Substitutions in a nanobody against a DUF3168 domain-containing protein

The target is a DUF3168 domain-containing protein: MSYTSGAALQAAVFDLLSGDAALGALLDGGIHDAPVPGTPSGSHVFLGPEDVIDRSDASGPGSEHRFTVSIVSDAPGFRRAKEIAARIGAILPEAPLALSEGRLVGLWFDRAQARRIEGGAVRRIDLRFRARIEG

The starting nanobody, numbered sequentially like the target: EVQLVESGGGLVQPGGSLRLSCAASGRTSSVKTVGWFRQAPGKGRELVASINITTGNTYYPDSVEGRFTISRDNAKRMVYLQMNSLRAEDTAVYYCAAYVILRPFTWQKYWGQGTQVTVSS

The two are predicted to dock like this:
């Protein structure tokens, strides 16, 4: 089922990002699977919500997973947040993730949205990706 | 609760070689990646090599131009950085860092104290 593939996808994305030393060098607060109350100061990443869309066709069952990777940083300006976004954009699209359920057909960057939060003290960049999974 | 100790730094002439060592102790079973970083005076820390401890996969930025090699000995809990064809611009304090996975889905980064590398004629 497409929902069980979502858990497999999240775990694989977390493994990829947490294993990348260049990304880790940019982060003070780590990588998380949800926003955490009392988020540490500095720069961190969390995996955001996922939407799943049925993409079954005559060839068989399939789904499209749309998920967000969010960057949060209290550094002045957007430079640090953009550096983090650039590294994620370099390693995640088309990554050959090994899923515990389902088969990853493709993984693409969709869009990025930057905004200030916390009265302008914090920068946030949301990166949206699409994954096509069969099985 | 991972401790890292670097060694092997020193003074070397341009064109020379050095081998840095990073000894890890403590709860090392959760270490996923080890990276070597350098910091020249007035600059930020720059990644120069990394290795995934489980797979052995390595990464090098273009700035080292194929002159550095990272390797591991998991039985000894050691990671090495072989630096060849050294240049004055490689002068920096070199640090190793370990990236560990915590639960739930959280990781933490541990740094060593650094070892000085000076390339001067």

All structures and binding effects here are predicted from computer models rather than measured.

What does Y99I+W107V do to the binder? In CDR3, Y99 hydrogen-bonds to the target's A21 backbone, and W107 lies against target S18, G24, L27, G30 and I31.

Prediction: binding is weaker, so the starting design remains the current lead. The model cannot place this variant reliably. Smaller aliphatic side chains may leave gaps, but the two effects cannot be separated.

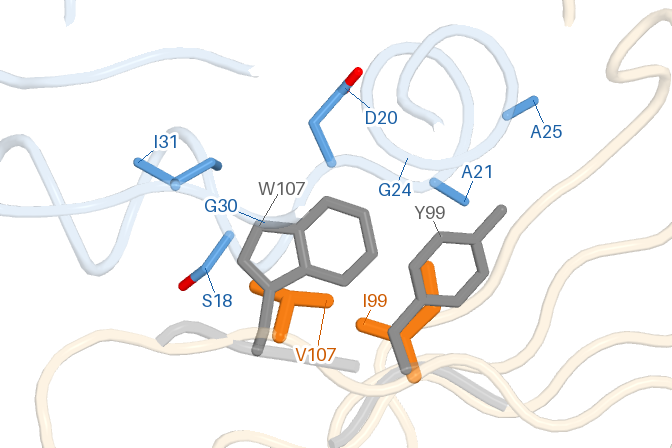
W107V and Y99I near target S18, A21, G24 and I31, with old side chains gray, new ones orange and target residues blue. These views use one predicted model apiece and draw its polar contacts as dashes; only those that persist from model to model count as bonds in the text.

What about T33V+F105Y? The binder's T33, in CDR1, hydrogen-bonds to the target's G19 backbone, while F105, in CDR3, touches target F14 and D33.

Prediction: the effect is positive, and this design becomes the current lead. V33 gives up the hydrogen bond and rests against target G19 and A21. Y105 keeps the old contacts, reaches target Q10 and A11, and hydrogen-bonds to the A11 backbone. Valine plausibly suits that small nonpolar patch, and tyrosine adds a polar anchor to the ring, so either could contribute.

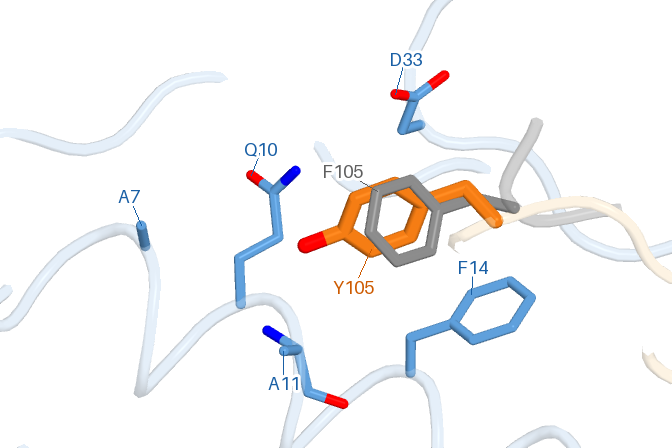
F105Y with target Q10, A11, F14 and D33.

How does the current lead respond to K32Y+W107V? Its K32, in CDR1, forms a salt bridge and a backbone hydrogen bond with target D15. W107 covers target S18, G30 and I31.

Prediction: binding is much weaker, and neither substitution is kept. No dependable complex emerges, so the loss could involve the missing charge, the missing indole ring or both.

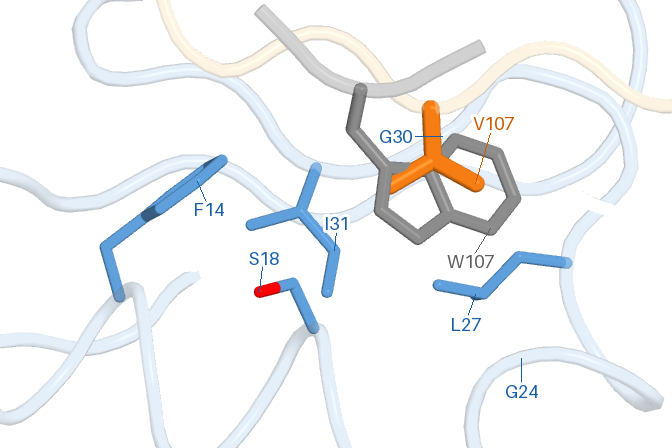
W107V beside target S18, G30 and I31.

Does Y99I+W107V behave differently alongside V33 and Y105? The binder's Y99 now hydrogen-bonds to the backbone of target G24 and A25, with W107 still over target S18, G30 and I31.

Prediction: the pair again impairs binding and is dropped. Its placement is uncertain, but valine may be too short to span the surface that tryptophan covers.

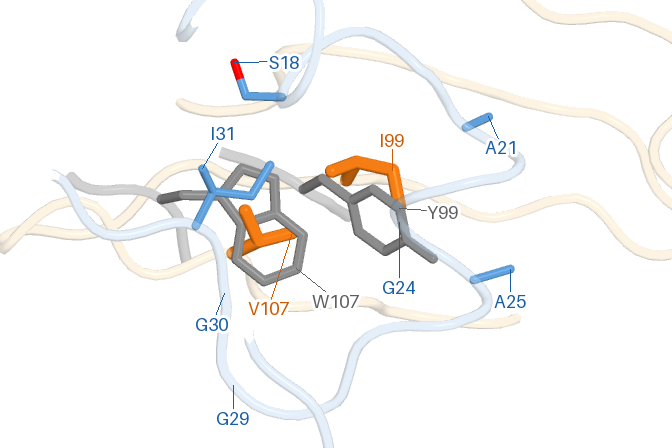
W107V and Y99I among target S18, G24, A25 and I31.

What follows from K32Y+W107V+Q108E? The binder's K32 pairs with target D15 and W107 lies across target S18, G30 and I31. Q108, in CDR3, has no lasting contact.

Prediction: the effect is strongly negative, with no trustworthy binding geometry. K32Y+W107V fares similarly without the glutamate, so Q108E offers no evident rescue. The current lead stays.

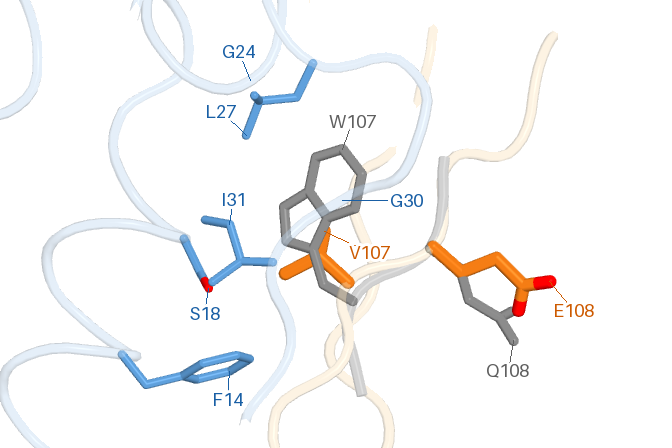
W107V and Q108E near target S18, G30 and I31.

Next, what of S50D+Y99L? The binder's S50, in CDR2, touches target A21, and Y99 bonds to the backbone of target G24 and A25.

Prediction: these substitutions greatly impair binding and are discarded. The complex is unresolved. Aspartate may place a charge against alanine, which cannot compensate for it, while leucine cannot make tyrosine's side-chain hydrogen bonds.

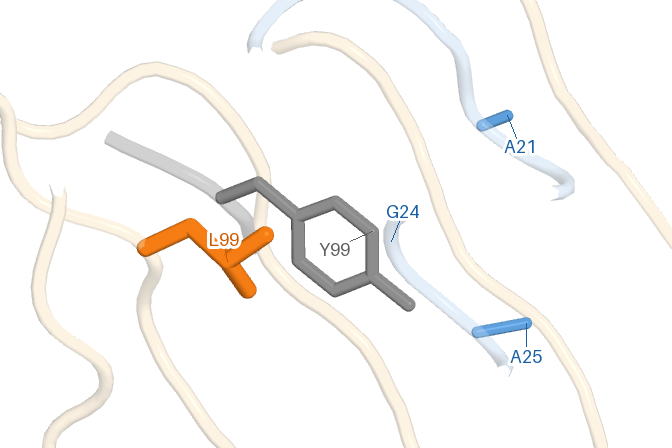
Y99L with target A21, G24 and A25.

And K32R+S50Y? The binder's K32 reaches target D15, S18 and G19, and S50 sits against target A21.

Prediction: binding is far weaker, so the current lead holds. Arginine preserves the positive charge, which makes crowding by Y50 a reasonable suspicion. Without a reliable structure, though, arginine's different shape cannot be ruled out.

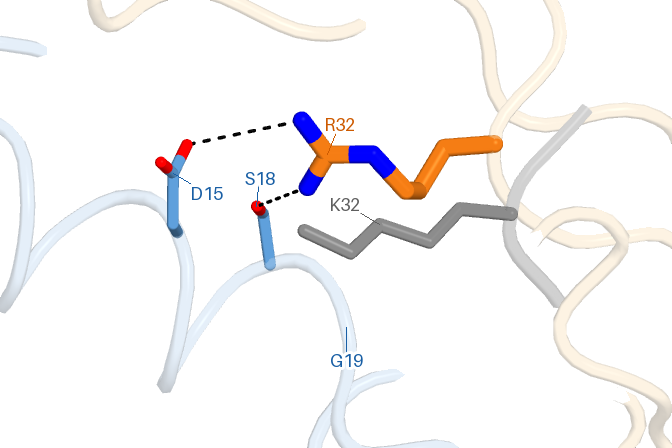
K32R beside target D15, S18 and G19.

What happens with N52H+Y105W? The binder's N52, in CDR2, hydrogen-bonds to the target's G19 backbone. Y105 lies against target Q10, A11, F14 and D33, bonding to the A11 backbone.

Prediction: the effect is negative, and the design is set aside. H52 still touches target G19, while W105 keeps tyrosine's neighbors and adds the target's L47. Both backbone hydrogen bonds disappear, however, suggesting that extra surface contact does not make up for them.

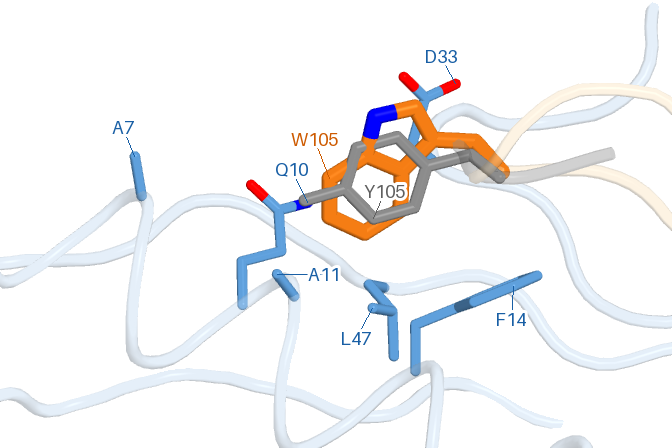
Y105W with target Q10, A11, F14, D33 and L47.

Where does Y105L+K109T take the binder? Y105 occupies the patch around target F14, and K109, in CDR3, hydrogen-bonds to the target's L27 backbone.

Prediction: binding is much weaker, and the current lead is unchanged. The model finds no convincing arrangement. Leucine lacks both ring and hydroxyl, and threonine probably cannot reach as far as lysine.

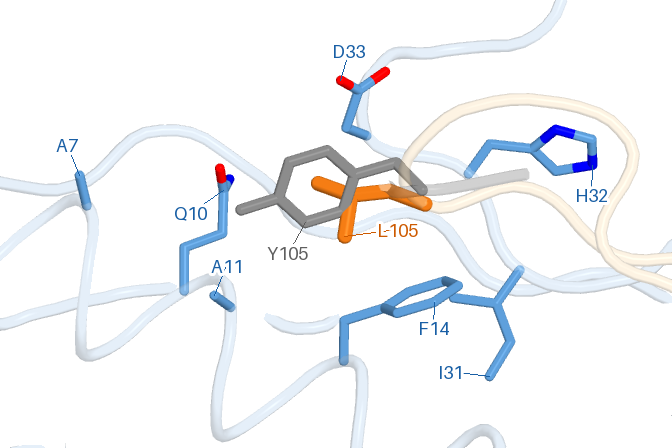
Y105L near target Q10, A11, F14 and D33.

How does V33F+Y59R+Y105W fare? The binder's V33 touches target G19 and A21, Y59 in CDR2 touches target A22, and Y105 bonds to target A11.

Prediction: the combination severely impairs binding and is not kept. With its position in doubt, we can only infer that a bulky ring or a charge may suit these small target residues poorly, on top of losing tyrosine's hydroxyl at 105.

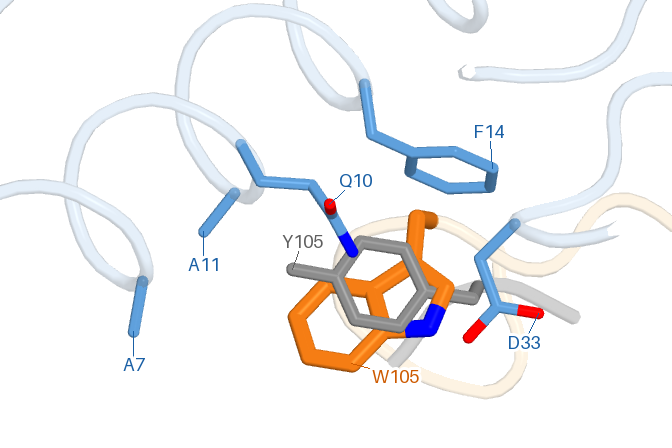
Y105W, overlaid on the earlier design's pose, with target Q10, A11, F14 and D33.

What would K32L+V33I+Y105H do? The binder's K32 pairs with target D15, V33 meets target G19 and A21, and Y105 spans target Q10 to F14 and D33.

Prediction: binding is weaker, leaving the current lead in place. The fit cannot be modelled with confidence. Leucine offers target D15 no polar partner, and histidine has less reach than tyrosine, but no single cause can be assigned.

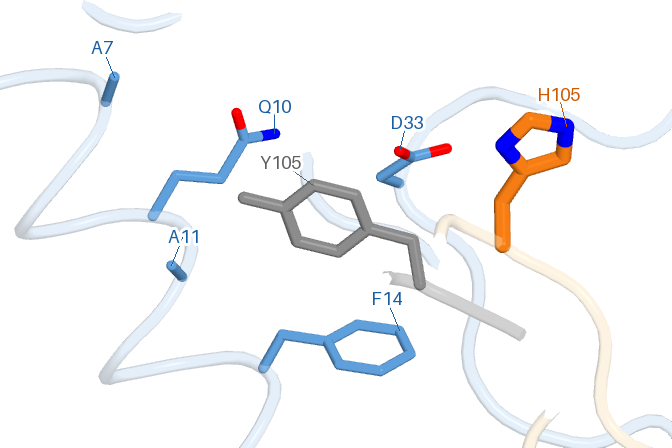
Y105H beside target Q10, A11, F14 and D33.

What comes of K32Y+T54A+Y99I? The binder's K32 makes the salt bridge with target D15, T54 in CDR2 has no persistent contact, and Y99 bonds to the backbone of target G24 and A25.

Prediction: binding is much stronger, and this design becomes the current lead. Y32 loses the salt bridge but retains a hydrogen bond to the target's D15 backbone and lies along target D15, S18 and G19. A54 stays clear of the target, and I99 only grazes target S18, D20, A21 and G24. The binder's framework shifts its contacts, with F37 gaining target A21 and L47 moving from target A25 to A21 and A22.

An aromatic ring along the helix and a smaller residue at 99 may allow a closer fit, although no substitution is isolated. K32Y and Y99I previously appeared only with W107V, which casts suspicion on that valine.

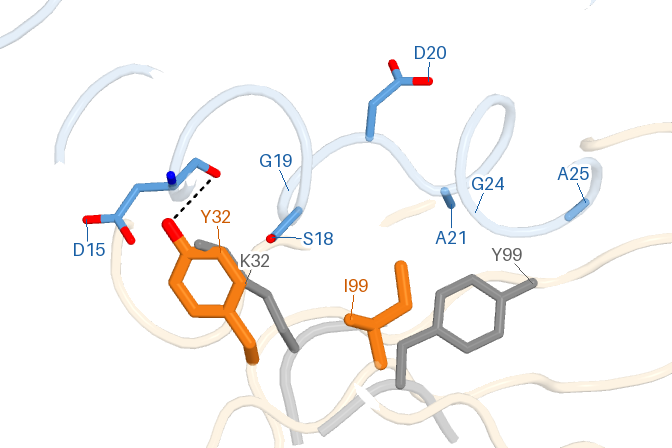
K32Y and Y99I with target D15, S18, G19, A21 and G24.

How does this current lead take I101L+W107V+Q108E? In its CDR3, I101 touches target F14 and S18, W107 covers target S18, G24, G30 and I31, and Q108 has no steady partner.

Prediction: the effect is strongly negative, and all three are dropped. No reliable structure results. Leucine's different branching might matter, but the tryptophan's broad contact is the more obvious loss.

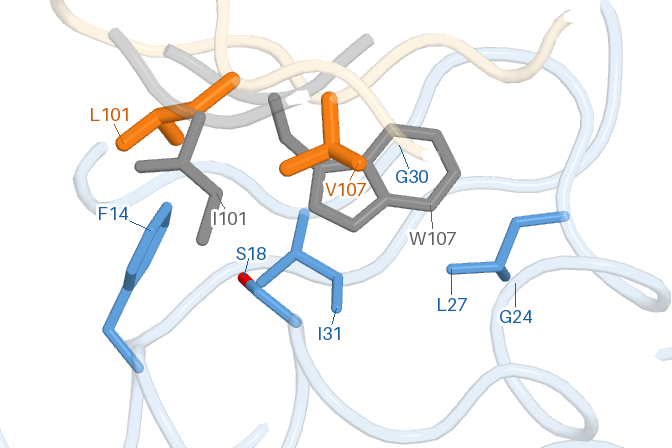
W107V and I101L near target F14, S18, G30 and I31.

What if the binder keeps I101 and takes only W107V+Q108E? Of these two, only W107 holds steady contact, across target S18, G24, G30 and I31.

Prediction: binding is again far weaker, the geometry is unsettled, and the current lead stands. The drop therefore does not require I101L. Losing the indole is the likeliest cause, though the glutamate may contribute.

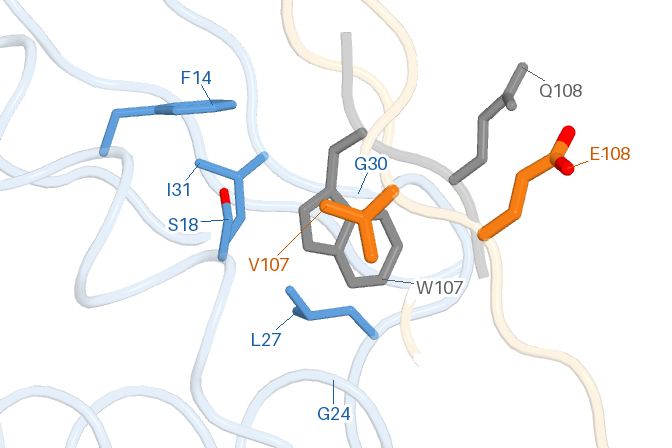
W107V and Q108E with target S18, G24, G30 and I31.

What about V34A+N52S+Q108E? The binder's V34, in CDR1, and Q108 make no regular contact, and N52 just brushes target G19.

Prediction: the design greatly impairs binding and is not adopted. It has no dependable pose, and the old contacts do not explain the result. Altered loop support or the added charge are possibilities.

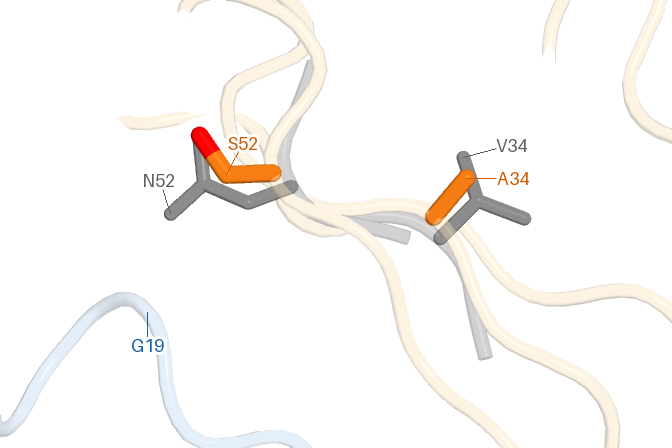
N52S and V34A, with target G19.

The best design overall carries K32Y+T33V+T54A+Y99I+F105Y: EVQLVESGGGLVQPGGSLRLSCAASGRTSSVYVVGWFRQAPGKGRELVASINIATGNTYYPDSVEGRFTISRDNAKRMVYLQMNSLRAEDTAVYYCAAIVILRPYTWQKYWGQGTQVTVSS

Its predicted binding is much stronger than that of the starting design, and its modelled interface is moderately confident.

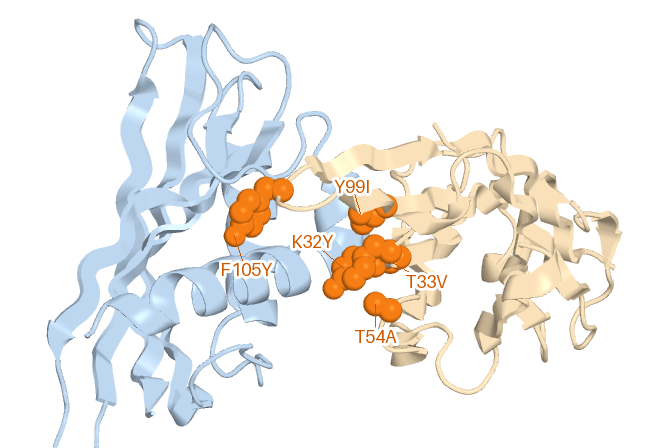
The final complex, with the target pale blue, the binder pale orange and side chains that differ from the start as orange spheres.

What, then, does this target want from a binder? The predictions favor aromatic side chains on its helical surface and adjoining loop. These are W107 over target S18, G24, G30 and I31, Y32 along target D15 to G19, and Y105 against target F14 and D33, hydrogen-bonding in the final model to target Q10. Nonpolar binder residues fill in around them: I101 at target F14, V33 at target G19, and framework F37, L47 and W111 on the target's alanines A21, A22 and A25. Long basic side chains supply polar links, with binder R103 pairing with target D15 and K109 bonding to the backbone of target G24, A25 and L27.

The predictions argue most consistently against shrinking the binder's W107 to valine. They also disfavor the designs that replace Y105, shorten K109, put bulk or charge at 50, or introduce Q108E. Since every substitution came with others, these preferences are inferences from combinations.